User: My target is a TIGR00725 family protein from Myxococcota, possibly just one domain of it: MTEPPLARRPIVGVMGGAECGPEEAALAEDVGRLLARRHAILLSGGRGGVMEAASRGAAAEGGLVLGLLPGRDATESPPNAHLSVALFTGLGDGRNYVNACASHALIAIAGGWGTLSEIALARKLGKPVVLLRGWVLDAPDLIRASTAEDAVEEALLSIA

The starting nanobody is: EVQLVESGGGLVRAGGSLRLSCAASLRTNLFIWRIFGWFRQDPGKEREFVAAIKGREGITSYPDSVKGRFTISKDNARNAVYLQMNNLKPEDTAVYYCAVAVGLGSDGGLIYYWGQGTQVTVSS

In silico complex, binder last:
């Protein structure tokens, strides 16, 4: 009598600003929903904005939603309400490197300097990055998508 | 829309070598990350996996029947995939297809877009 082994699931990091407008939030929510439907684990920094919207979309579909928070506890880094698991790192900005390491592929949705730094870390680590709205970078190995559907499909194909 | 154009097939003697090329009409940023493969097909049979290459670093995979003899490679700048076939045997005779993964099925399996194929004939 043995339980079946846990299936290994793709981990897709979702990067974006801790604040965002409604169009960006809707896009992030769609990404989260689609990732959950494809049985991918959503990983983010666990905060607001894009991270929260993506978490909300994935949670609504019963997805596994992980957040890697920069602080040592929930007082230092309040997690958004939609995480399945909140992991407090105490690493501050260094948490972004752990996000990139843990992800098999990443989707960047809009965002500012923090998102750009995460894109760079992911690419230095050799991780595929899909740009969905936002930064326009002249780098031939960044994948560009214009819809949530394309972004999720490209991220998952890059893992497969 | 994706298009794949194979070339380099032909007639070669057993023990010889042949290099297949596949030009892909994909944006370079998609080409770099996509999974490409070579498959071959005998008449009336299913296509047989021959080689795959994926990701920016070009991770490769081969079945035992060709491992050590065939090498898949790619040129990201030219959007081209290659199959170097060495020490060819008569059983390598087949139509060879370049393929690119364009989707995932409901079971997580890869959905491929296929090129037109190029004939490789290995004579005794």

How does it sit?

Advisor: All structures and binding effects here are computed, not measured. Numbering is sequential along each chain, with no antibody scheme.

The nanobody covers the target's C-terminal region. In CDR1, Asn29 and Ile32 meet the target loop around Pro140, Trp33 lies against Arg123, Pro128, Asp141 and Ile143, and Arg34 forms a salt bridge with Glu154. In CDR2, Arg56 pairs with target Asp141 and Lys54 reaches the chain's end. CDR3's Leu104 rests on the target helix at Leu156 and Leu157.

User: Assume L30I is introduced in the binder. Is binding predicted to drop?

Advisor: No, it's predicted to stay level. Leucine and its isomer both only graze target Ile143 and Glu154, so the starting design remains the current lead.

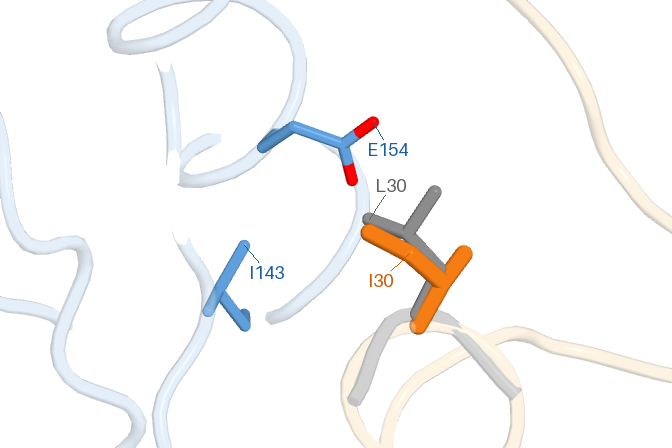
L30I beside target Ile143 and Glu154, with the old side chain gray, the new one orange and target residues blue. Here and below, any dashes link polar atoms that lie close in one sampled model; a bond that most other predictions lack is treated as absent in the text.

User: Would ordering G103D give me a better binder?

Advisor: No, a worse one is predicted. CDR3's Gly103 skims target Glu153 and Leu157, and the variant has no reliable pose. Aspartate's negative charge may be unwelcome near Glu153.

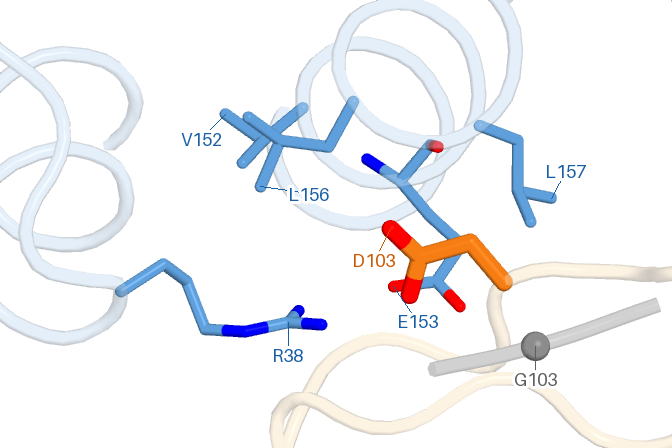
G103D overlaid on the lead's pose, near target Arg38, Glu153 and Leu157.

User: Hypothetically, would K54I make binding worse or better?

Advisor: Worse, by prediction. Lys54 hydrogen-bonds to the backbone of target Ile159 and Ala160. Isoleucine's side chain cannot, which may explain why the variant isn't confidently placed.

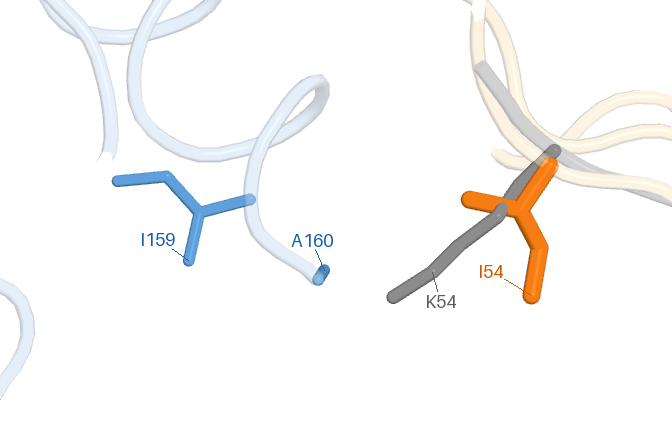
K54I overlaid on the lead's pose, beside target Ile159 and Ala160.

User: Assume W33F. Is binding predicted to drop?

Advisor: Yes, it is. Besides packing broadly, Trp33 hydrogen-bonds to target Asp141's backbone. Phenylalanine is smaller and lacks the ring NH, and no dependable pose emerges.

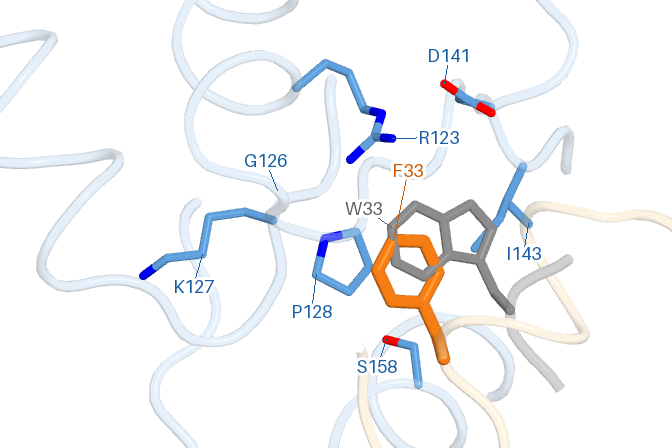
W33F among target Arg123, Pro128, Asp141 and Ile143.

User: Would ordering L30S give me a better binder?

Advisor: Yes, a better one is predicted. Where leucine made only glancing contact, serine sits against target Ile143 and hydrogen-bonds to Glu154. Binder Arg27 gains a salt bridge with Asp150, while Thr28 bonds to Glu154 and pairs backbones with Arg144. The small polar residue seems to let CDR1 settle closer. This becomes the current lead.

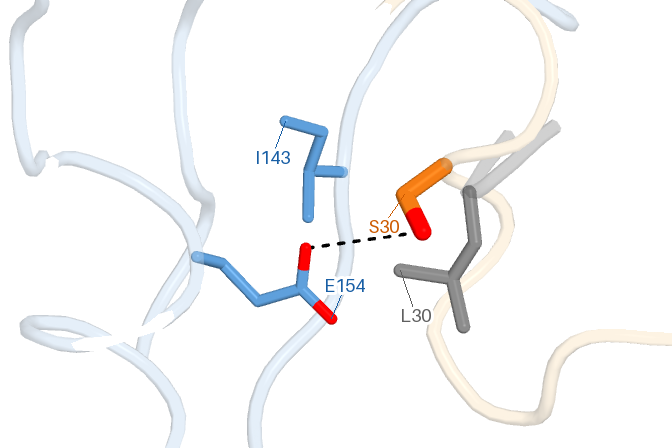
L30S beside target Ile143 and Glu154.

User: Hypothetically, would K54R make binding worse or better?

Advisor: Neither, in the model. Arginine keeps the hydrogen bond to target Ala160's backbone, though not the Ile159 bond or the packing. A long, positive hydrogen-bond donor apparently suffices. Lys54 stays.

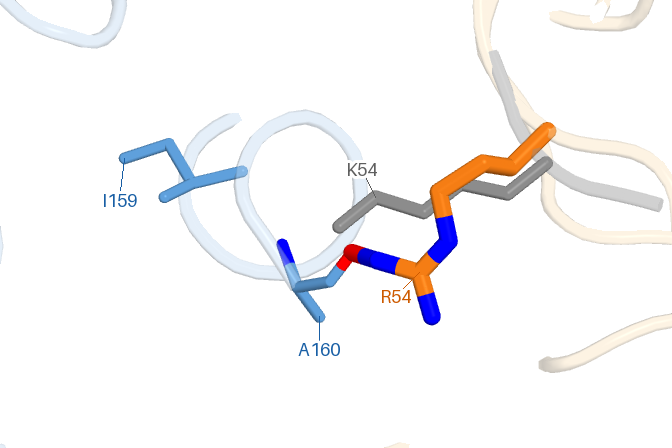
K54R beside target Ile159 and Ala160.

User: Assume W33R. Is binding predicted to drop?

Advisor: Yes, sharply, with no reliable pose. Arginine probably cannot replace the broad ring against target Pro128 and Ile143, and it brings positive charge toward Arg123.

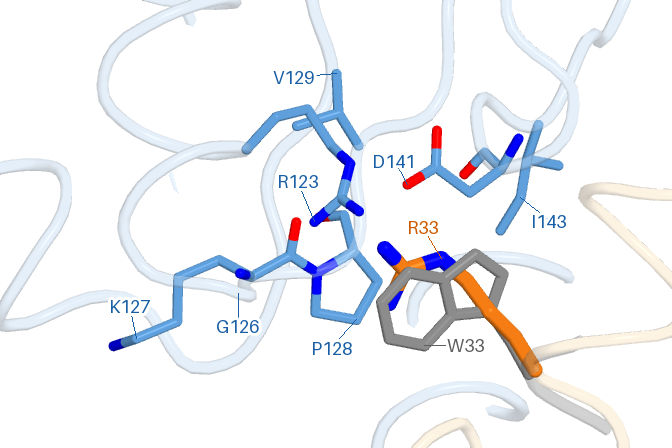
W33R overlaid on the lead's pose, among target Arg123, Pro128, Asp141 and Ile143.

User: Would ordering T28Y give me a better binder?

Advisor: No, an equivalent one is predicted. Tyrosine keeps the backbone pairing with target Arg144, spreads across Arg144, Ala145, Asp150 and Glu154, and hydrogen-bonds to Ser146 and Asp150. However, binder positions 28 and 30 lose their bonds to Glu154, and Lys54 stops packing against Ala160. Gains and losses may cancel. Thr28 stays.

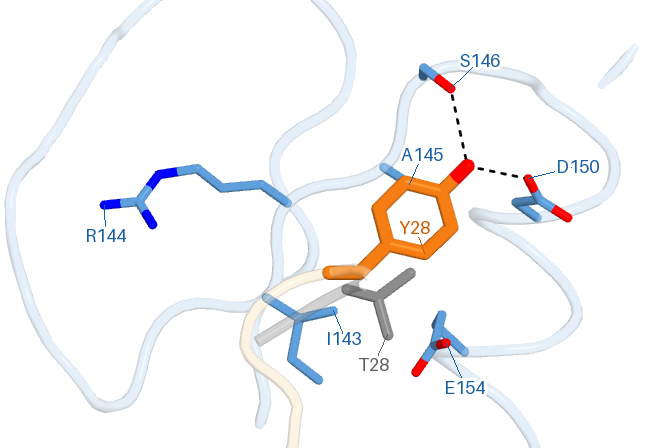
T28Y near target Arg144, Ser146, Asp150 and Glu154.

User: Hypothetically, would L104F make binding worse or better?

Advisor: Better, by prediction. Phenylalanine keeps leucine's contacts with target Leu156 and Leu157 and extends to Ala160, although a backbone hydrogen bond to Glu153 and Lys54's packing on Ala160 disappear. The larger ring likely covers this nonpolar patch more fully. It joins Ser30 in the current lead.

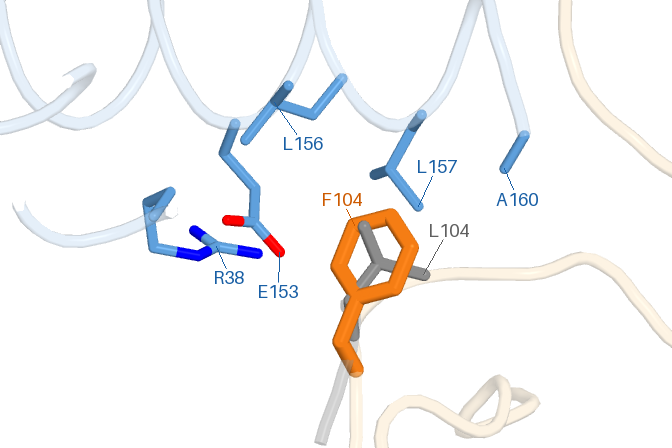
L104F beside target Glu153, Leu156, Leu157 and Ala160.

User: Assume W33L. Is binding predicted to drop?

Advisor: Yes, steeply. Trp33 now touches target Lys127, Pro128, Ile143 and Ser158 and still bonds to Asp141. The leucine variant has no convincing pose, suggesting that hydrophobicity alone is insufficient.

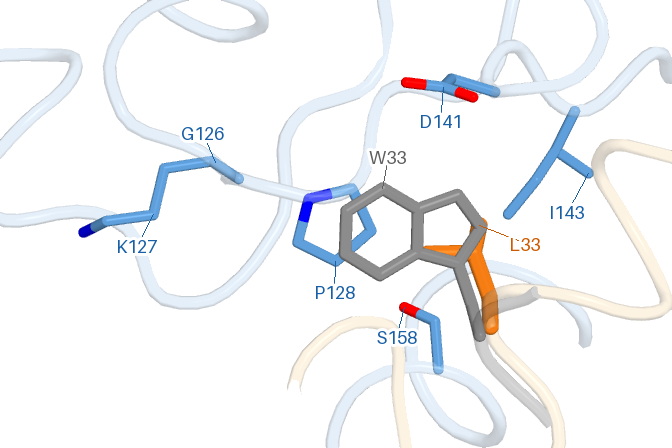
W33L overlaid on the lead's pose, among target Lys127, Pro128, Ile143 and Ser158.

User: Would ordering W33H give me a better binder?

Advisor: No, a far worse one is predicted, without a trustworthy pose. Histidine has a ring NH but presumably cannot span the same target surface as tryptophan.

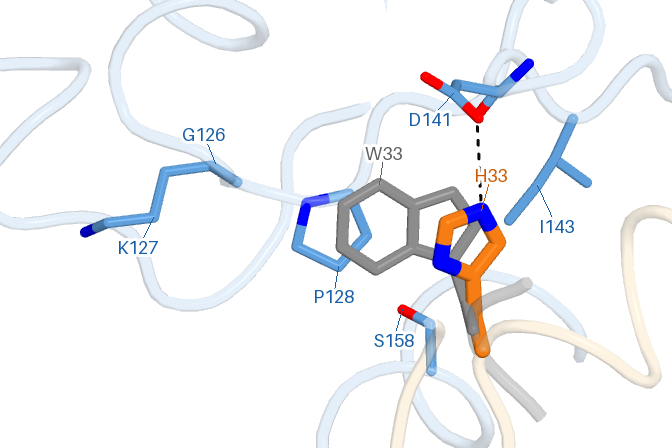
W33H among target Pro128, Asp141, Ile143 and Ser158.

User: Hypothetically, would S30Y make binding worse or better?

Advisor: Worse, in the model. Tyrosine lies against target Ile143 and Glu154 and bonds to Arg144's backbone, while binder Arg56 gains packing on Asp141. But serine's bond to Glu154 goes, as do Thr28's bonds to Arg144 and Glu154. The bulky ring probably displaces its neighbor.

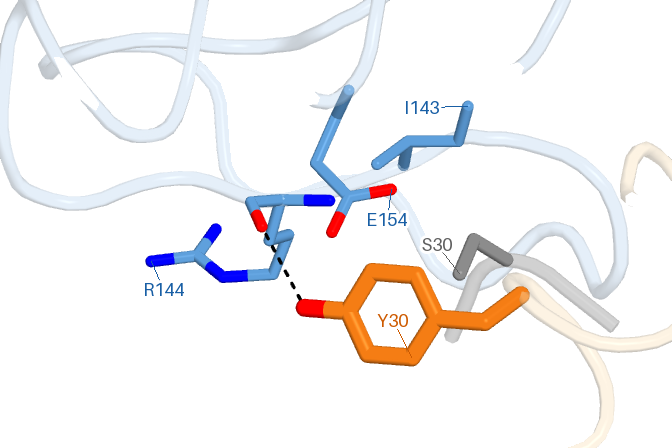
S30Y beside target Ile143, Arg144 and Glu154.

User: Assume A101W. Is binding predicted to drop?

Advisor: Yes, greatly. CDR3's Ala101 just brushes target Leu157, and the variant cannot be placed with confidence. There may be no room for tryptophan.

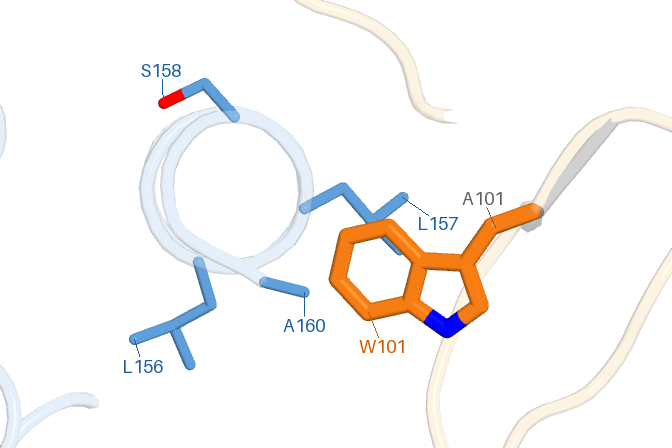
A101W overlaid on the lead's pose, near target Leu156, Leu157 and Ala160.

User: Would ordering S30G give me a better binder?

Advisor: No, a worse one is predicted. Glycine loses the hydrogen bond to target Glu154 and hardly meets Ile143, while binder Asn29 loses a bond to Ala139's backbone. Serine's advantage therefore seems to involve more than smallness.

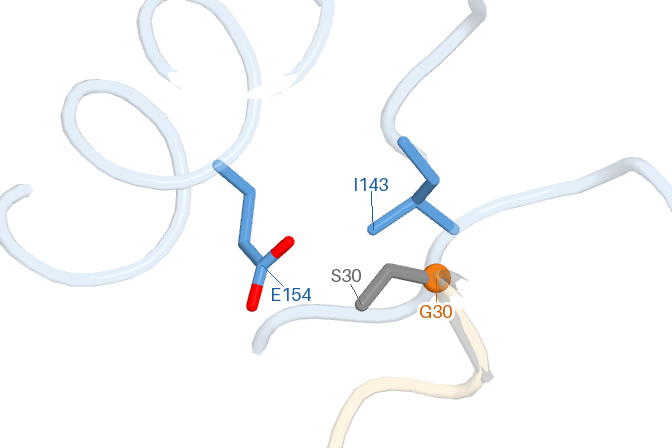
S30G beside target Ile143 and Glu154.

User: Hypothetically, would G103P make binding worse or better?

Advisor: Much worse, by prediction, with no dependable pose. Glycine has little contact to lose, so proline's rigid backbone may distort CDR3 next to Phe104.

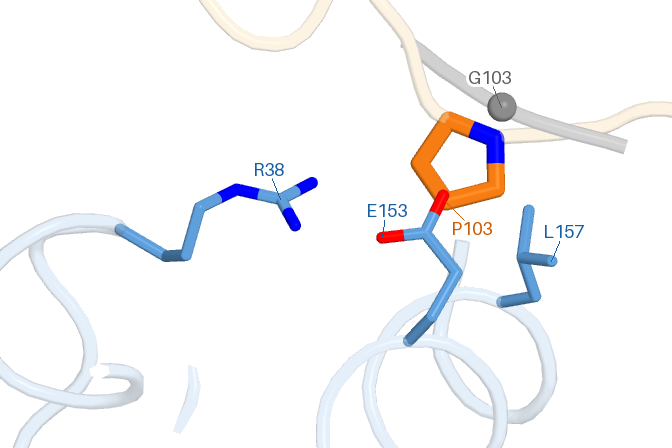
G103P overlaid on the lead's pose, near target Arg38, Glu153 and Leu157.

User: Assume L110N. Is binding predicted to drop?

Advisor: Yes, markedly. CDR3's Leu110 only grazes target Ala160, and asparagine makes no consistent target contact. Binder Lys54 trades its hydrogen bond to Ala160 for packing. These small changes hardly explain the drop; perhaps leucine supports the loop's shape.

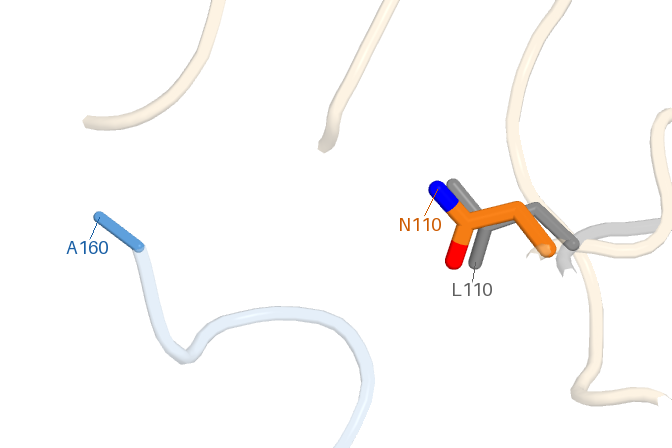
L110N near target Ala160.

User: Would ordering N29G give me a better binder?

Advisor: Yes, a better one is predicted. Asn29 bonds to the backbone of target Ala139, Pro140 and Leu142, whereas glycine merely skims that loop, and binder Thr28 also loses its hold on Glu154. In exchange, Arg27 bonds to Arg144's backbone and packs against Arg144 and Asp150. Glycine's flexibility may let CDR1 seat Arg27 better. The current lead takes this substitution.

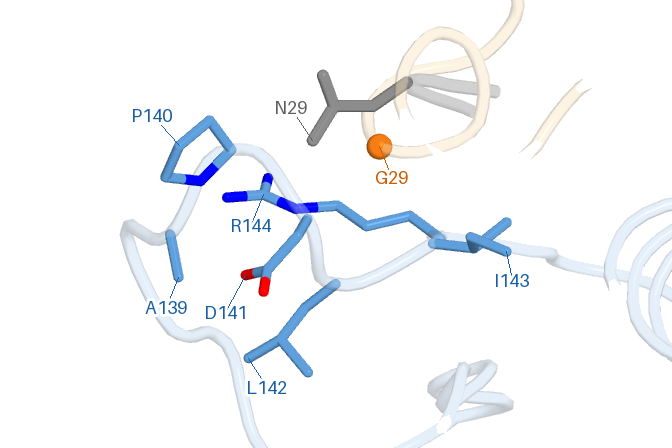
N29G beside the target loop from Ala139 to Arg144.

User: Hypothetically, would G103S make binding worse or better?

Advisor: Neither, in the model. Like glycine, serine makes only light contact with target Glu153 and Leu157. A small, uncharged side chain seems tolerated, and Gly103 stays.

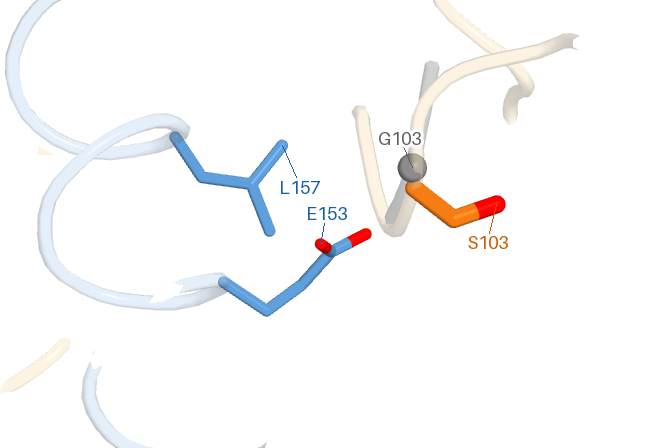
G103S near target Glu153 and Leu157.

User: Which design comes out best, and what does this target want?

Advisor: The best carries N29G, L30S and L104F: EVQLVESGGGLVRAGGSLRLSCAASLRTGSFIWRIFGWFRQDPGKEREFVAAIKGREGITSYPDSVKGRFTISKDNARNAVYLQMNNLKPEDTAVYYCAVAVGFGSDGGLIYYWGQGTQVTVSS

It is predicted to bind far better than the start, with moderate confidence in the modelled interface.

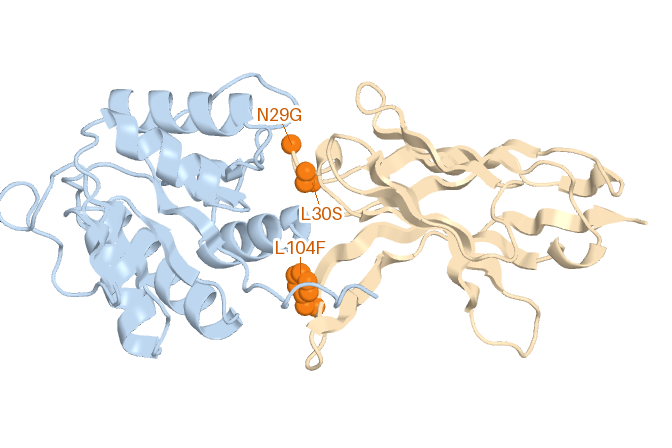
The final complex, with the target pale blue, the binder pale orange and side chains differing from the start as orange spheres.

The predictions favor tryptophan at binder position 33, covering target Pro128 and Ile143 and bonding to Asp141's backbone; every replacement tried fares worse. They also favor phenylalanine at 104 over the nonpolar patch of Leu156, Leu157 and Ala160.

Positive side chains meet the target's acids in the final model: Arg27 with Asp150 and Glu154, Arg34 with Glu154, and Arg56 with Asp141, although no variant tests these arginines. Position 54 accepts lysine or arginine to reach Ala160's backbone.

In CDR1, the predictions prefer glycine at 29 and serine at 30, though serine's bond to Glu154 is absent from the final model. Threonine and tyrosine at 28 both keep the backbone pairing with target Arg144.

They disfavor tyrosine or glycine at 30, isoleucine at 54, tryptophan at 101, aspartate or proline at 103, and asparagine at 110. Even binder positions with little target contact can be costly to change.